User: An arginine stands at the binding site of my target, a bacterial four helix bundle protein, with hydrophobic side chains nearby.

The target sequence, possibly just one domain, is: MGVIKRFEDLVAWQEARKLSQAIRALCRQGALAKDYALCDQLRRASASAMTNIAEGFDNESRAEFGRFLTIARRSVVEVQSLLYTALDDGLIDESTFRHHYNMAGRTKSIIHNLRRSLNMNTKRIAESPATYATIDTPDTIDTIDTPDTTDTNDTHDTT

The starting minibinder, 64 residues long, is: MMSKEEKELEKLKDRVTIQFIIKDHNASIRGDKKRRKELSKEYDEFLKKRNEYRKKHFPESVKQ

How do they fit together?

Reply: The structures and outcomes here all come from computer prediction, and none is an experimental measurement. The binder's first helix supplies most of the interface. Its Thr17 and Ile18 lie against that arginine, the target's Arg62, while its Ile21 meets Ser117, Leu118 and Ile125, and its Ile22 meets Ile4, Leu10, Phe57 and Phe65. Each round is compared with the reference, the best design so far.

User: What happens on changing the binder's glutamine 19 to valine?

Reply: This is predicted to weaken binding. Gln19, on the first helix, rests against the target's Ile4 and hydrogen bonds to its backbone. With valine, no reliable pose emerges. Its side chain cannot form that bond, which may be the cause. The starting design remains the reference.

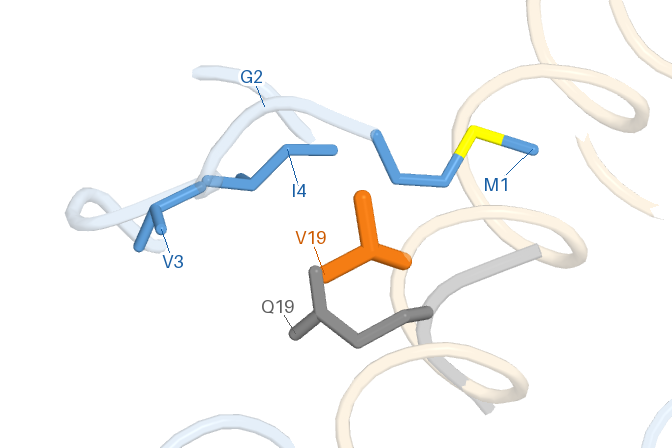
Glutamine 19 to valine beside the target's Met1, Gly2, Val3 and Ile4, with the old side chain gray, the new one orange and target residues blue. In every panel, a dashed line is a polar contact in that particular model; the discussion ignores those that don't recur across predictions.

User: What about aspartate 44 to asparagine, on the second helix?

Reply: The substitution is predicted to strengthen binding and enters the reference. Asp44 has no lasting contact, and asparagine only brushes the target's Ala126 and Pro129. Elsewhere, the binder's Gln19 gains packing against Val3, while Arg15, Ile18 and Tyr43 lose some. Removing a charge may help, but the contacts do not explain the gain.

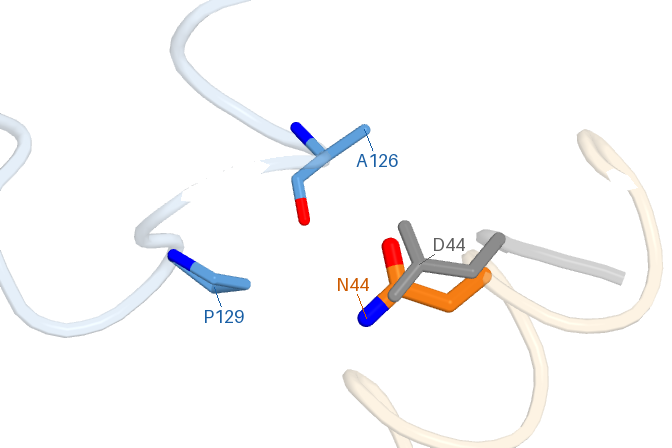
Aspartate 44 to asparagine, with the target's Ala126 and Pro129.

User: And phenylalanine 20 to tyrosine with arginine 36 to asparagine?

Reply: Predicted binding is essentially unchanged, so neither is kept. On the first helix, the new ring still meets the target's Ile125 but leaves Tyr132, which the binder's Asp24 now touches. On the second, asparagine gives up the arginine's faint contact with the target's Pro129 and Thr134.

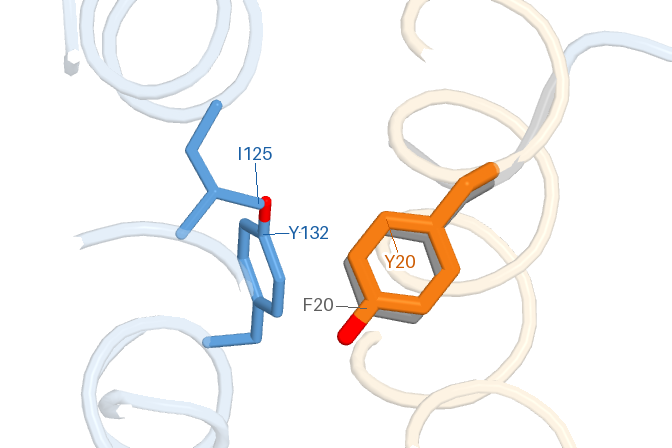
Phenylalanine 20 to tyrosine, with the target's Ile125 and Tyr132.

User: Suppose phenylalanine 20 to tyrosine comes with asparagine 26 to glutamine.

Reply: Together they are predicted to strengthen binding, and both are carried forward. Tyr20 again holds the target's Ile125 without Tyr132. Gln26, also on the first helix, repeats asparagine's hydrogen bonds to the backbone of the target's Asp9 and Val11, and the binder's Ser40 leaves Pro129. This round alone cannot divide the credit.

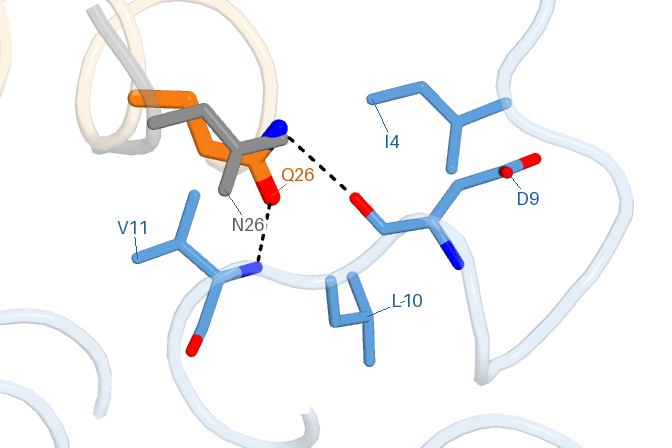
Asparagine 26 to glutamine, with the target's Asp9, Leu10 and Val11.

User: How does isoleucine 29 to phenylalanine fare with lysine 33 to aspartate?

Reply: The pair is predicted to weaken binding and is dropped. Phe29 keeps isoleucine's contacts with the target's Val11 and Ile110 and adds Arg106, but the binder's His25 loses its packing against Ile110. The ring may crowd its neighbor, although the charge reversal at 33, on the second helix and clear of the target, could also contribute.

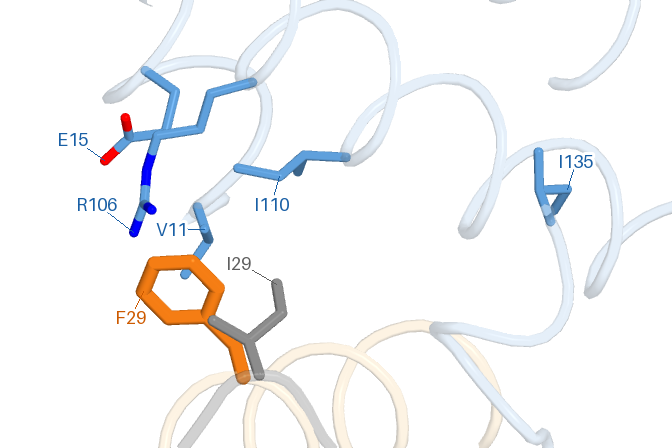
Isoleucine 29 to phenylalanine, with the target's Val11, Arg106 and Ile110.

User: What does lysine 13 to phenylalanine do?

Reply: It leaves predicted binding about the same, and Lys13 stays. This first-helix lysine just grazes the target's Thr122, and the ring finds no steady partner, so there seems little to gain or lose.

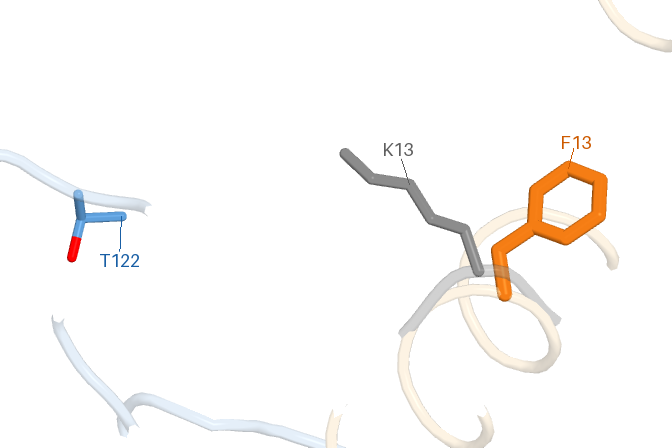
Lysine 13 to phenylalanine, with the target's Thr122.

User: And arginine 15 to lysine, on the same helix?

Reply: There is no appreciable change in predicted binding, so the reference stands. Both side chains are positively charged and only skim the target's Glu60, which probably makes them interchangeable here.

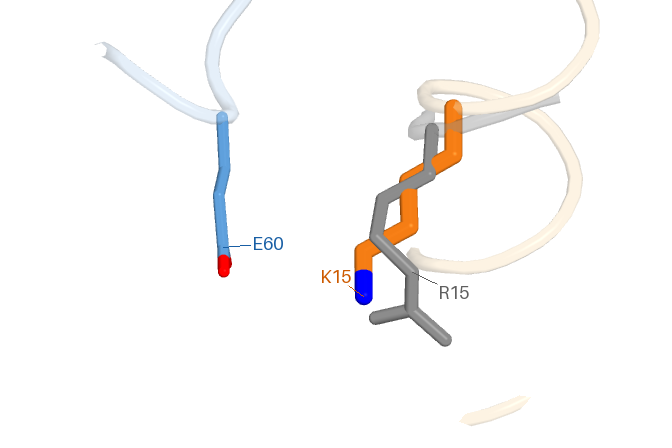
Arginine 15 to lysine, with the target's Glu60.

User: What about arginine 35 to isoleucine?

Reply: Predicted binding holds level, and the substitution is not kept. Charged or hydrophobic, this second-helix residue scarcely reaches the target's Met1, apparently too little for its chemistry to matter.

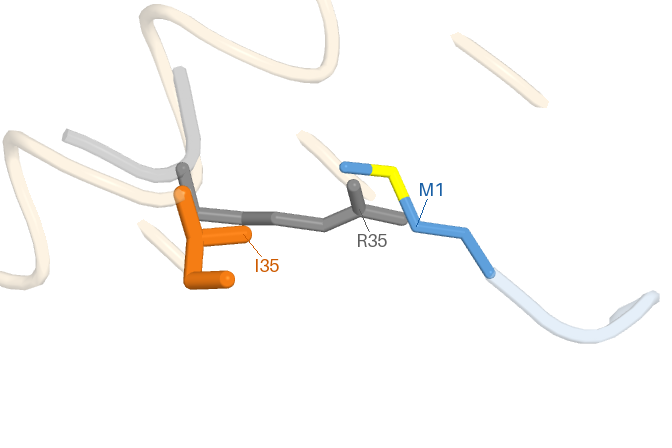
Arginine 35 to isoleucine, with the target's Met1.

User: What follows from reverting glutamine 26 to asparagine?

Reply: The reversal is predicted to weaken binding, so Gln26 stays, its contribution now isolated. Both amides hydrogen bond to the backbone of the target's Asp9 and Val11 and lie against Val11. The contacts do not distinguish them, but glutamine's extra methylene may allow better bonding geometry.

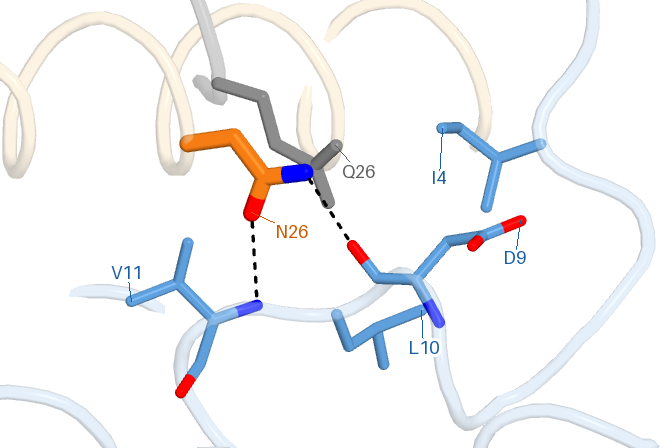
Glutamine 26 to asparagine, with the target's Asp9, Leu10 and Val11.

User: How about aspartate 24 to leucine, on the first helix?

Reply: It makes little difference to predicted binding and is left out. Aspartate has no stable contact in this reference, while leucine lightly touches the target's Ile125 and the binder's Ser28 picks up Tyr132. These additions seem too peripheral to count.

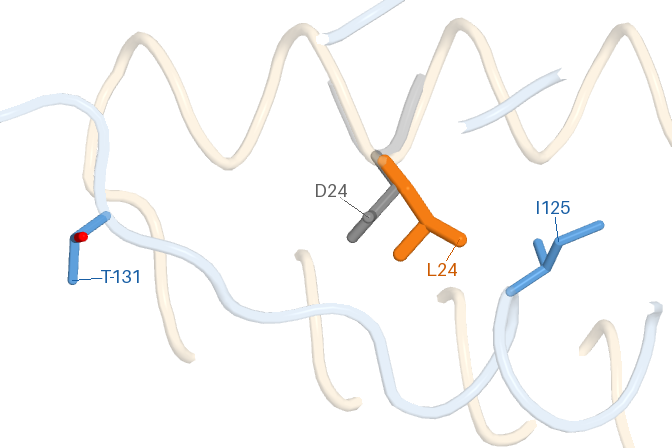
Aspartate 24 to leucine, with the target's Ile125 and Thr131.

User: And tyrosine 20 to aspartate?

Reply: That is predicted to weaken binding sharply, so Tyr20 remains. The ring packs against the target's Ile125, as phenylalanine does, whereas aspartate yields no dependable pose. A short, charged side chain is probably a poor cover for this hydrophobic surface.

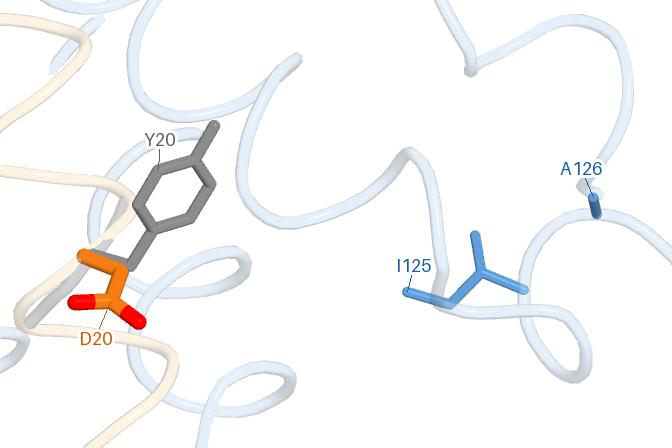
Tyrosine 20 to aspartate, with the target's Ile125 and Ala126.

User: What comes of aspartate 14 to glutamate plus lysine 23 to leucine?

Reply: These first-helix substitutions are predicted to strengthen binding, giving a new reference. Asp14 makes no steady contact, but the longer Glu14 lies against the target's Ser61 and Arg62, forming a salt bridge with Arg62 and a hydrogen bond to its backbone. Leu23 gives up lysine's hydrogen bond to the Gly2 backbone and packs against the target's Met1, Gly2 and Ile4. The binder's Tyr20 and Glu42 also engage Met1. Either substitution, or both, could be responsible.

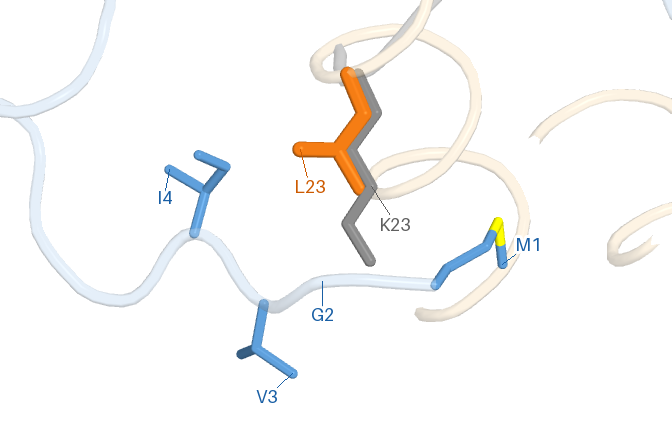
Lysine 23 to leucine, with the target's Met1, Gly2, Val3 and Ile4.

User: What about glutamate 14 to methionine with threonine 17 to valine?

Reply: They are predicted to weaken binding, and neither is adopted. Both positions still touch the target's Arg62, but methionine loses the salt bridge, the hydrogen bond and the Ser61 contact. The binder's Leu39 and Glu42 also lose interactions with Met1. The missing charge is a plausible cause, though valine's effect is not separated.

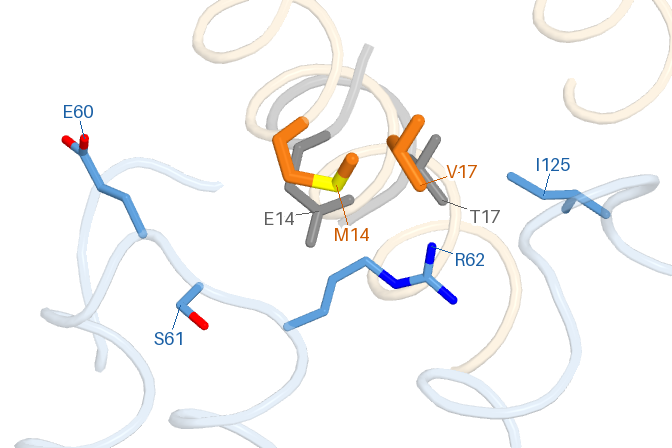
Glutamate 14 to methionine and threonine 17 to valine, with the target's Glu60, Ser61 and Arg62.

User: And threonine 17 to tyrosine with histidine 25 to valine?

Reply: This combination is predicted to weaken binding, leaving the reference as it is. Tyr17 keeps the target's Arg62, adds Leu118 and Ile125, and hydrogen bonds to the backbone of Ser117 and Leu118. Val25 retains only Leu114, losing histidine's packing against Ile110 and Asn113 and its hydrogen bond to the Ile110 backbone. That loss may outweigh tyrosine's gains, or the larger ring may itself fit poorly.

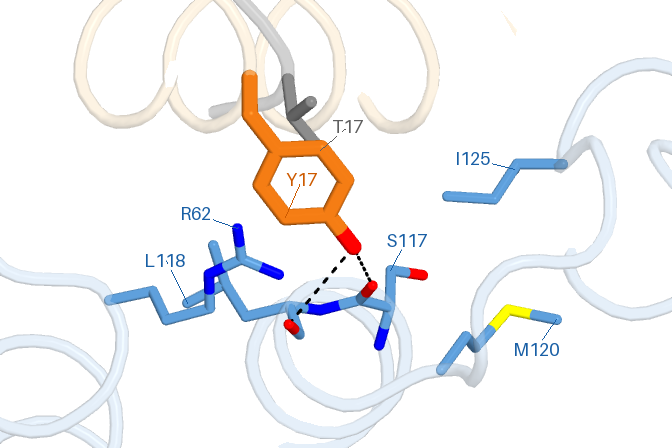
Threonine 17 to tyrosine, with the target's Arg62, Ser117, Leu118 and Ile125.

User: What does arginine 36 to glutamate do?

Reply: Here the substitution is predicted to weaken binding greatly, and Arg36 stays. In this reference, arginine hydrogen bonds to the backbone of the target's Pro129 and rests on Ala130. Glutamate does neither, and the pose shifts, costing the binder's Glu14 its backbone bond and Tyr20 and Leu23 their Met1 contacts. A carboxylate cannot donate a hydrogen bond to a backbone carbonyl. Asparagine may have been tolerated earlier because arginine had not yet formed that bond.

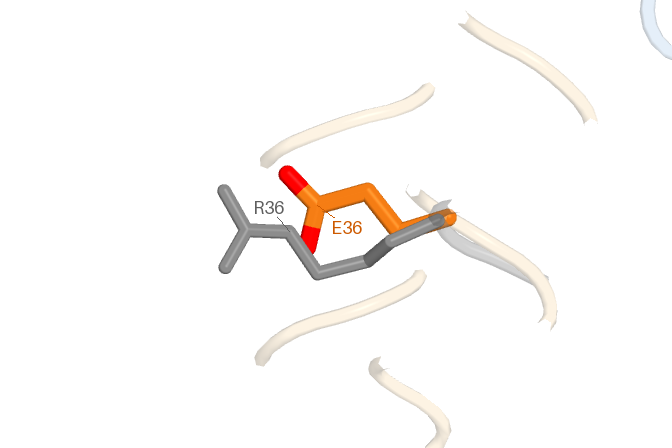
Arginine 36 to glutamate, with the old binder overlaid on the new pose and no target residue near enough to draw.

User: How about isoleucine 18 to methionine with arginine 36 to histidine?

Reply: The two are predicted to weaken binding and are set aside. Met18 keeps the target's Glu60, Ser61 and Arg62 and adds Phe65, but the shorter His36 loses Pro129 and Ala130. The binder's Glu14 also loses its packing and backbone bond with Arg62, and Gln26 leaves Leu10. Losing Arg36 may again matter, though methionine could share the blame.

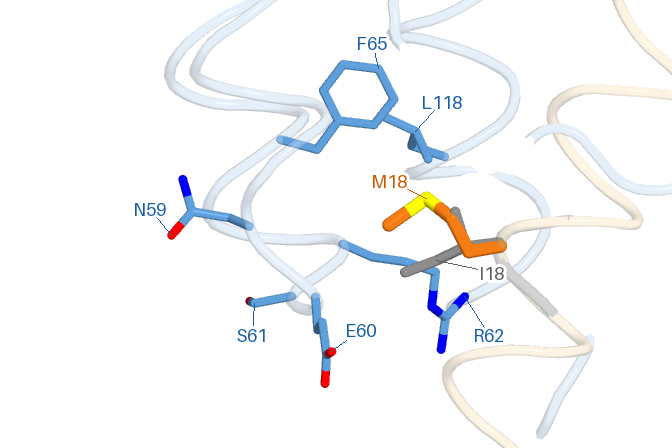
Isoleucine 18 to methionine, with the old binder overlaid on the new pose and the target's Glu60, Ser61, Arg62 and Phe65.

User: Which design comes out best?

Reply: The one combining aspartate 14 to glutamate, phenylalanine 20 to tyrosine, lysine 23 to leucine, asparagine 26 to glutamine and aspartate 44 to asparagine. It is predicted to bind far better than the start, with a confidently modelled interface.

Its sequence is: MMSKEEKELEKLKERVTIQYIILDHQASIRGDKKRRKELSKEYNEFLKKRNEYRKKHFPESVKQ

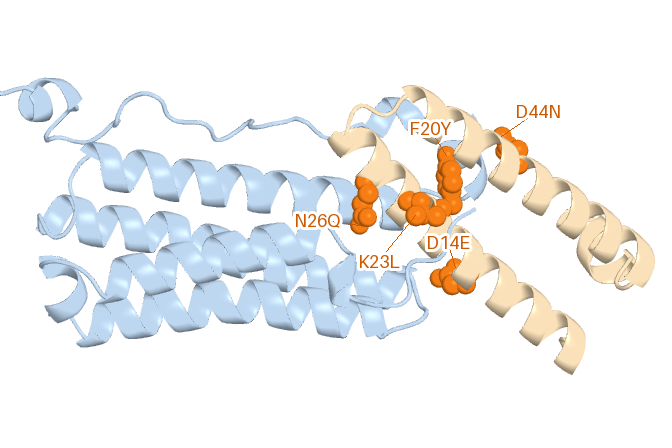
The whole final complex, with the target pale blue, the binder pale orange and side chains that differ from the start as orange spheres.

User: So what does this target want from a binder?

Reply: The predictions favor a helix with hydrophobic packing flanked by hydrogen bonds to the target's backbone. The binder's Ile18, Ile21, Ile22 and Ile29 supply much of that packing, though none is tested alone, and an aromatic ring at 20 covers the target's Ile125. Glutamines suit 19 and 26, reaching the backbone at Ile4, Asp9 and Val11, while Arg36 reaches Pro129 from the second helix. Neutral asparagine is preferred to aspartate at 44. Support for Glu14 facing Arg62, Leu23 by the target's N-terminus and His25 beside Ile110 comes only from paired substitutions.

The predictions argue most strongly against aspartate at 20 and glutamate at 36, and also against valine at 19 or a shorter amide at 26. The substitutions at the binder's 13, 15, 24 and 35, on the fringe of the interface, offer little either way.